Researcher: How does a binder cover nonpolar helix side chains while also satisfying the exposed backbone and charges beside them? That is the problem at this site on 2-dehydro-3-deoxy-6-phosphogalactonate aldolase from Pseudomonadota.

The target sequence: MKPELAARWRDALATLPLVAILRGLRPSEALAVGEMLVEAGFKVLEVPLNSPEPFESIRILAESLGKRAIVGAGTVLKVADVDTLASVGGEICISPNANPDVIRRAKSLGLISFPAFFTATEAFSAVDAGADALKLFPAELAGPKGLKALKAVLPKAMPVFPVGGVEPGNMTEYLEVGAAGFGIGSSVYKPGDTPEIVYGKAKAFTDAWAALANQSAIR

The starting nanobody: QVQLQESGGGLVAAGGSLRLSCAASGNISSLGVMGWYRQAPGKERELVASITYNGIINYADSVKGRFTISRDNAKNTVYLAMASLKPEDTAVYYCAADEGWSLRLLRNRGGDYEYWGQGTQVTVSS

Folding the sequences together gives this model.
Amino acid sequence: MKPELAARWRDALATLPLVAILRGLRPSEALAVGEMLVEAGFKVLEVPLNSPEPFESIRILAESLGKRAIVGAGTVLKVADVDTLASVGGEICISPNANPDVIRRAKSLGLISFPAFFTATEAFSAVDAGADALKLFPAELAGPKGLKALKAVLPKAMPVFPVGGVEPGNMTEYLEVGAAGFGIGSSVYKPGDTPEIVYGKAKAFTDAWAALANQSAIR
Amino acid sequence: QVQLQESGGGLVAAGGSLRLSCAASGNISSLGVMGWYRQAPGKERELVASITYNGIINYADSVKGRFTISRDNAKNTVYLAMASLKPEDTAVYYCAADEGWSLRLLRNRGGDYEYWGQGTQVTVSS
């Protein structure tokens, strides 16, 4: 990971470890949606590659918001797509699976590598390949109990992010068992949402996070 | 192989302020939770404040509003700013850390952390 990116990644993890998953984002709405997410406090933006013209949306977000947010791709399944991601200014490579070749390529290009897992074998394969963080996906099927069980054998220092079915009201149950942050999909963005709707959804998450982070200091 | 080194303890008058620091060194990849515990003579060790690397904080009720915990993840260092100190704050203050993180560990009153410092004395005179 490049030194400047490593500093920004550490800041995101320390202050607001929430990934906005913008499945279905079109290039024509990318700047307006991205600006609302950054204004709401989001520091990590993901455009899944099964979105329309996904690399164009990533390029727009990286050029316009790349100093204020980490921008990258999700659903990165092929090594060649890692190269394309880097060429358009993407900095984080996110996948629904744990392909060691994709992980190693992302690392060789200085990107953040953020693969998913659902079993211990997949998680250890991702760790061995150099993953910077792991997604537990789909989190709805594992639940907080599943996360707790898997974390009992994983390296303690490896950040694990539940993804799937995350709402402002259910983050606490995963944090009880050591979630490092969350990937947030349809609860923050659906195709057809206006920028104002996206802002409101994003603010619900960032307000819920802030309340958790400060609750014992104020009460 | 992780070592925790506290600093900043001492003697202070009631109403005064102190700032404790604790730096972690050794073979560290990251520390998920860092915190401060204290033990007064004849009393059990008790949680003062704790903070996760992702910024979630817990305070004991007795110090809320007077103490502030913070951390520098790049330096593996945790701080405790203590204000409006009272004689009952007199104790040995211990830094603690664990590579894991959870809200359960953050709130752990018994302190089942992997790593502990040697302690630093804070004495608040009346």

Modeller: Every structure and outcome here is a model's prediction, plausible but untested by experiment. Numbering runs sequentially along each chain, and all mutations are in the binder. Each step is compared with the template, the best design so far.

Researcher: Take N58Y+E114Y. N58 in CDR2 grazes target S216, and E114 in CDR3 forms a salt bridge with target K156. Is predicted binding better, worse or the same?

Modeller: Far better, and this becomes the template. Y58 rests against target Q215, while Y114 has no steady contact and binder D98 also loses its bridge to K156. Binder S30 and I57 gain hydrogen bonds to the backbone of target A157 and Q215, respectively. A closer CDR2 fit may outweigh the lost charge pairs, but neither mutation can be credited alone.

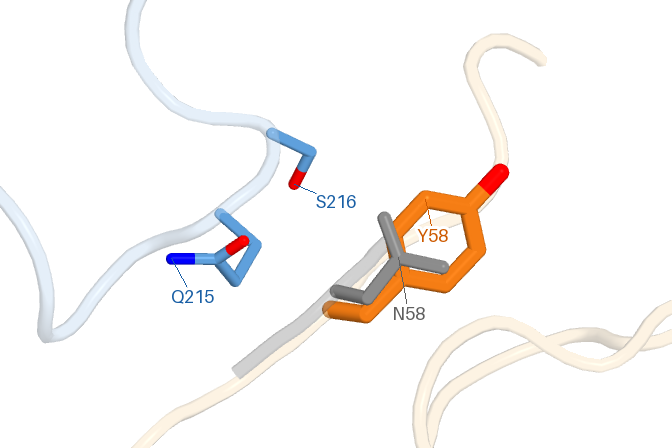
N58Y near target Q215 and S216, with the old side chain gray, the new one orange and target residues blue. In every panel, a dashed line is a polar contact in that particular model; a bond that most other predictions lack is treated as absent in the text.

Researcher: In CDR2, Y53 lies against target L13 and Y58 against target Q215. Describe how Y53I+Y58F binds.

Modeller: Far more weakly than the template, the model predicts. I53 only brushes target L13 and A14, F58 only brushes target S216, and binder L106 and R107 lose target Q215. The ring at 53, the hydroxyl at 58, or both may help seat the loop.

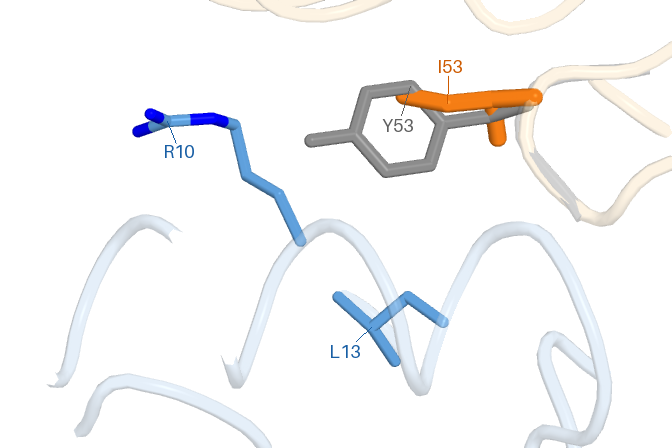
Y53I beside target R10 and L13.

Researcher: In CDR3, W101 covers target P159, G178 and A180, and S102 meets target V177. W101A+S102V: good idea or bad?

Modeller: Bad; predicted binding drops sharply. The model cannot place the variant reliably, so its contacts are unknown. Removing the broad indole ring is a plausible cause, though valine may contribute.

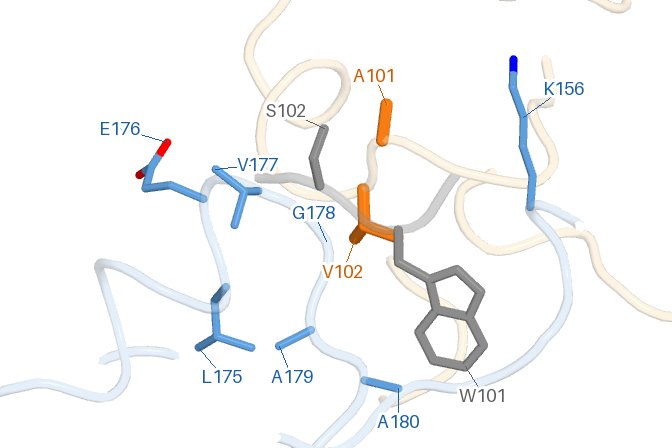
W101A+S102V overlaid on the template's pose, near target K156 and L175 through A180.

Researcher: G55 in CDR2 skims target A14 and A213, and S102 still meets target V177. Is G55T+S102N better, worse or the same?

Modeller: Far worse in the prediction. T55 hydrogen-bonds to the backbone of target A14, but N102 only grazes target L175 through G178, and binder S30 and I57 each lose a hydrogen bond. The larger side chains may shift both loops.

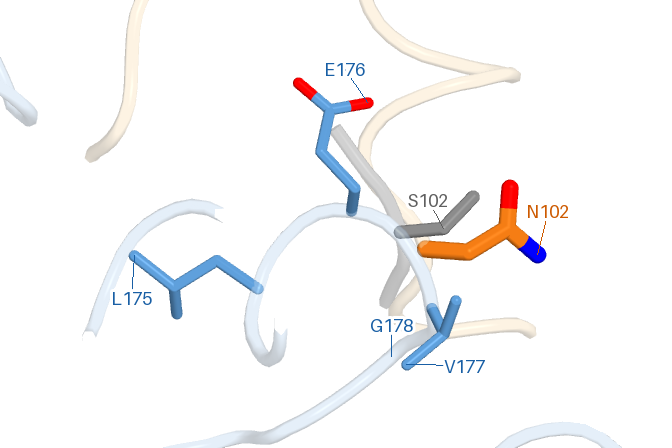
S102N beside target L175, E176, V177 and G178.

Researcher: Y53 contacts target L13, and L106 in CDR3 contacts target Q215. How does Y53F+L106Y bind?

Modeller: It is expected to bind far more weakly. No dependable arrangement emerges, so contacts cannot tell us whether the missing hydroxyl or the added ring is responsible.

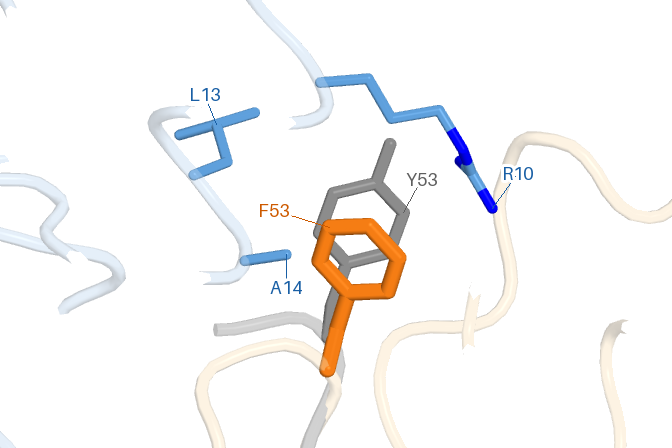
Y53F near target R10, L13 and A14.

Researcher: In CDR2, N54 hydrogen-bonds to the backbone of target A180 and touches target W209, while I57 pairs backbone to backbone with target A213 and Q215. N54I+I57T: good idea or bad?

Modeller: Bad; computed affinity falls steeply, and the binder's position is uncertain. Isoleucine cannot replace the amide's hydrogen bond, and threonine might unsettle the backbone pairing, but both explanations are inferences.

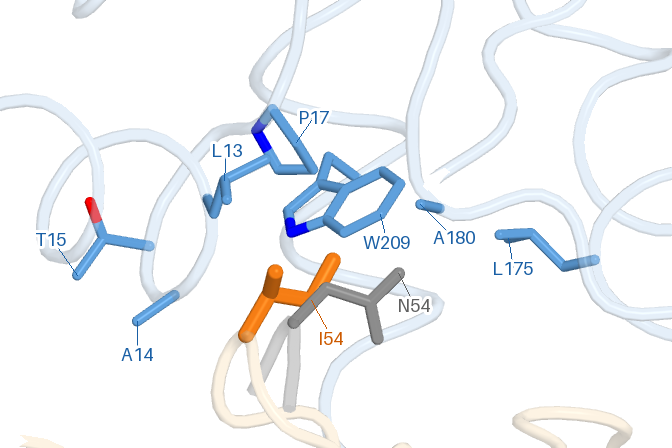
N54I overlaid on the template's pose, near target L13, P17, A180 and W209.

Researcher: T52 in CDR2 has no steady target contact, and N54 retains target A180 and W209. Is T52L+N54T better, worse or the same?

Modeller: Better, by prediction, so both join N58Y+E114Y in the template. L52 also lacks a steady contact. T54 now packs against target P17, and the backbone of target A157 bonds to binder W101 instead of binder S30. A small polar residue at 54 may allow a better seating, though L52 could act indirectly.

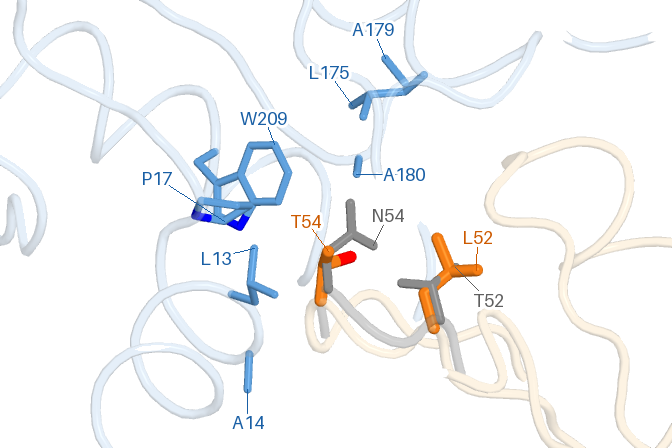
T52L+N54T with target L13, P17, A180 and W209.

Researcher: Y53 rests on target L13, while Y58 now only skims target S216 and R219. Describe how Y53F+Y58F binds.

Modeller: More weakly than the new template, in the model. F53 contacts target R10 and L13, F58 grazes S216, and binder W101 loses its bond to target A157. Only hydroxyls are removed, so at least one seems useful, although neither has an evident hydrogen-bond partner on the target.

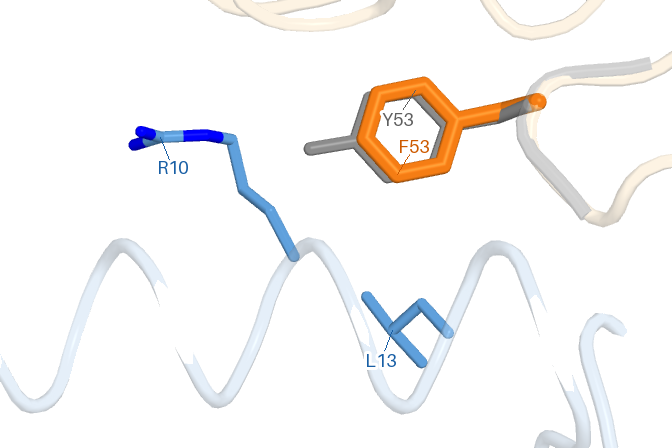
Y53F beside target R10 and L13.

Researcher: Y59 in CDR2 brushes target S216, and E99 in CDR3 lies against target K156 and A157. Y59W+E99W: good idea or bad?

Modeller: Bad; modelled binding drops. W59 gains packing and a hydrogen bond with S216, and W99 keeps both neighbours, but binder W101 loses its A157 bond. Removing a negative charge beside the lysine may also cost something.

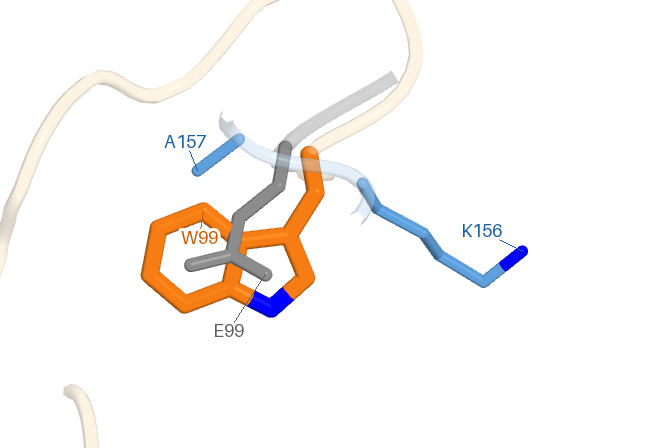
E99W beside target K156 and A157.

Researcher: T54 touches target P17, and R107 in CDR3 forms a salt bridge with target E176. Is T54V+R107K better, worse or the same?

Modeller: Predicted to be worse. Yet K107 keeps the bridge, and V54 nestles among target L13, P17, A180 and W209. These contacts don't explain the loss. A preference for polarity at 54 would also fit N54I, but neither mutation occurs alone.

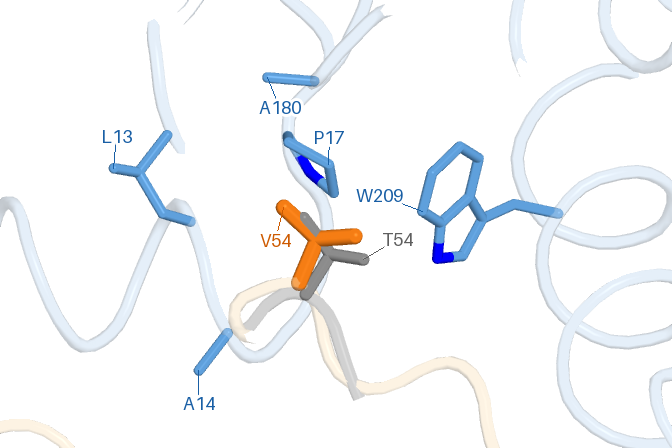
T54V among target L13, A14, P17, A180 and W209.

Researcher: Y58 lightly touches target S216 and R219, as G100 in CDR3 does target K156. How does Y58G+G100R bind?

Modeller: Its computed binding is weaker. G58 skims target Q215 and I218, and R100 packs against K156. Binder W101 loses both hydrogen bonds to the target backbone and its contact with target G178, suggesting that the neighbouring arginine may displace it.

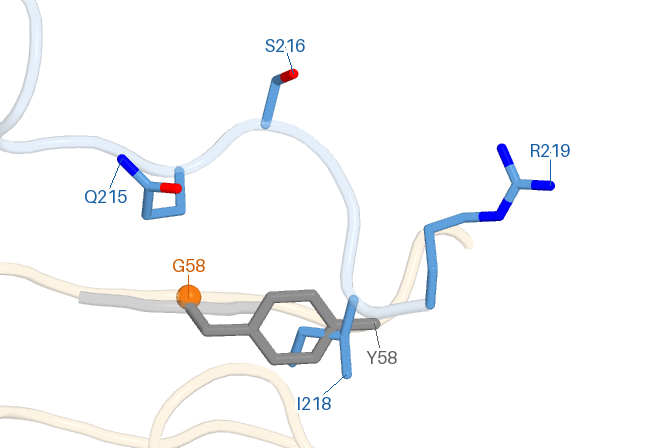
Y58G near target Q215, S216, I218 and R219.

Researcher: In this template's CDR3, D98 again has its salt bridge to target K156. L103 lies against target L175 and E176, with a backbone hydrogen bond to L175. D98E+L103N: good idea or bad?

Modeller: Bad; expected affinity drops greatly, with no trustworthy placement. Asparagine probably replaces leucine's nonpolar packing poorly, and the longer acid might misalign the bridge.

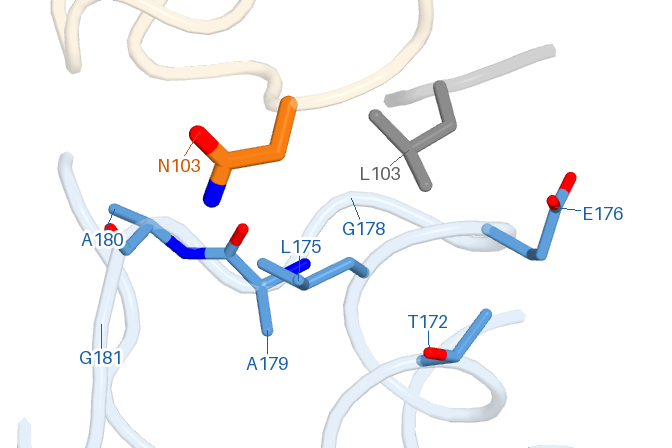
L103N overlaid on the template's pose, near target T172, L175 and E176.

Researcher: D98 pairs with target K156, and E99 contacts target K156 and A157. Is D98A+E99H better, worse or the same?

Modeller: Far worse, as modelled. A98 makes no lasting contact, H99 keeps only K156, and binder W101 loses its A157 bond. Taking both acids away from the lysine is the likely cost.

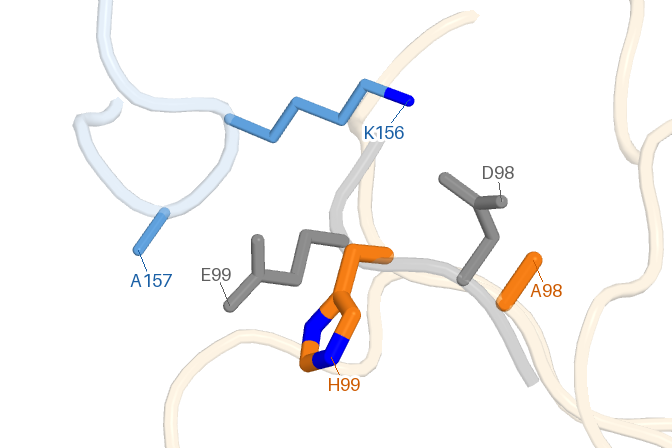
D98A+E99H beside target K156 and A157.

Researcher: I56 in CDR2 sits against target W209 and A213. W101 covers target P159, G178 and A180 and bonds to the backbone of target K156 and A157. Describe how I56L+W101E binds.

Modeller: Far more weakly, the model suggests, and it finds no convincing complex. Glutamate would put a charge on a largely nonpolar patch, while leucine's different branching might also fit poorly.

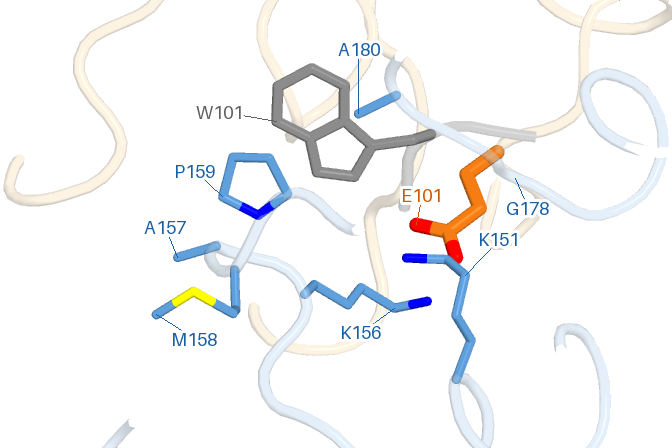
W101E near target K156, A157, P159, G178 and A180.

Researcher: Y53 rests on target L13, and L103 on target L175 and E176. Y53F+L103Y: good idea or bad?

Modeller: Bad; predicted binding falls a long way, with no reliable geometry. Tyrosine may be too bulky at 103, but Y53F appears in other variants that fare poorly too.

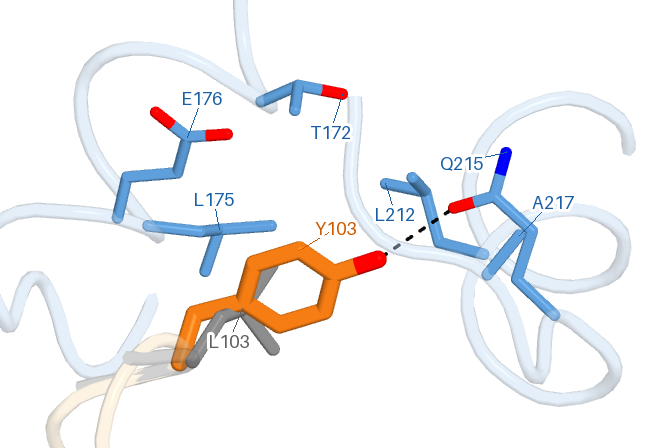
L103Y near target T172, L175, E176 and L212.

Researcher: I57 now just brushes target A213, while W101 spans target P159, G178 and A180 and hydrogen-bonds to the backbone of target K156 and A157. Is I57Y+W101V better, worse or the same?

Modeller: Far worse in the prediction, which leaves the contacts unresolved. Valine probably cannot span the patch and has no side-chain hydrogen-bond donor, though tyrosine's share is unknown.

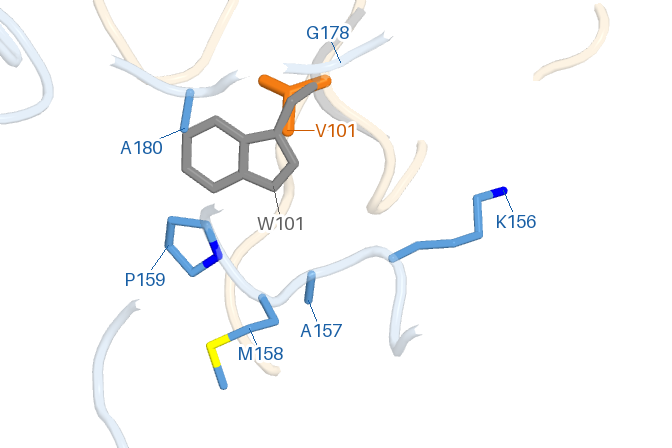
W101V overlaid on the template's pose, near target A157, P159, G178 and A180.

Researcher: Y58 skims target S216 and R219, and L103 holds target L175 and E176. How does Y58M+L103N bind?

Modeller: It is predicted to bind far more weakly, and its placement is unclear. Both variants containing L103N fare this way, which points to leucine's packing without isolating it.

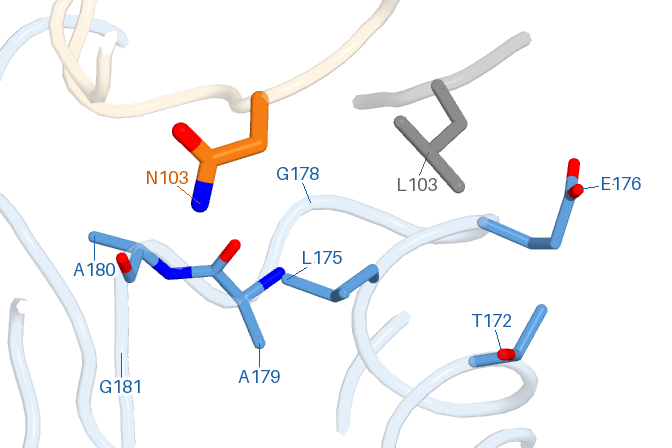
L103N overlaid on the template's pose, beside target L175, E176 and G178.

Researcher: Which design is best overall?

Modeller: T52L+N54T+N58Y+E114Y, which has a confidently modelled interface and far better predicted binding than the start.

Its sequence: QVQLQESGGGLVAAGGSLRLSCAASGNISSLGVMGWYRQAPGKERELVASILYTGIIYYADSVKGRFTISRDNAKNTVYLAMASLKPEDTAVYYCAADEGWSLRLLRNRGGDYYYWGQGTQVTVSS

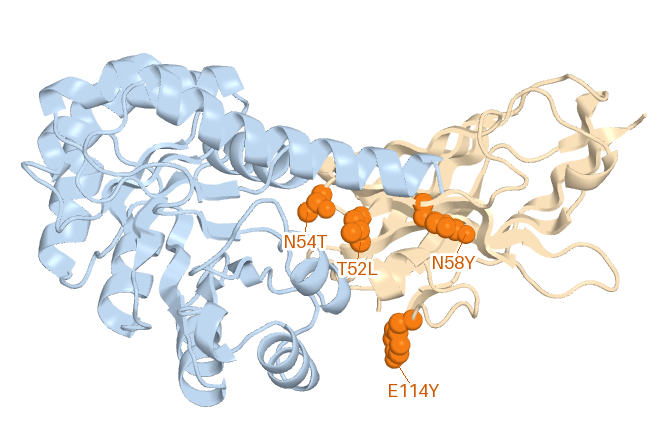
The final complex, with the target pale blue, the binder pale orange and side chains that differ from the start as orange spheres.

Researcher: What does this target want from a binder?

Modeller: In CDR3, the predictions favor tryptophan at 101 across target P159, G178 and A180, small neighbours at 100 and 102, and leucine at 103 against target L175. Acids at 98 and 99 suit target K156, and arginines at 104 and 107 pair with target E176.

In CDR2, they favor tyrosine at 53 on target L13, a small polar threonine at 54 by target P17, isoleucine at 56 on target W209 and A213, and tyrosine at 58. Because the mutations come in pairs, each preference is an inference. The predictions discourage shrinking or charging W101, making L103 polar or bulky, stripping the acids at 98 and 99 or the tyrosine hydroxyls, and adding local contacts at the expense of W101's hydrogen bonds to the target backbone.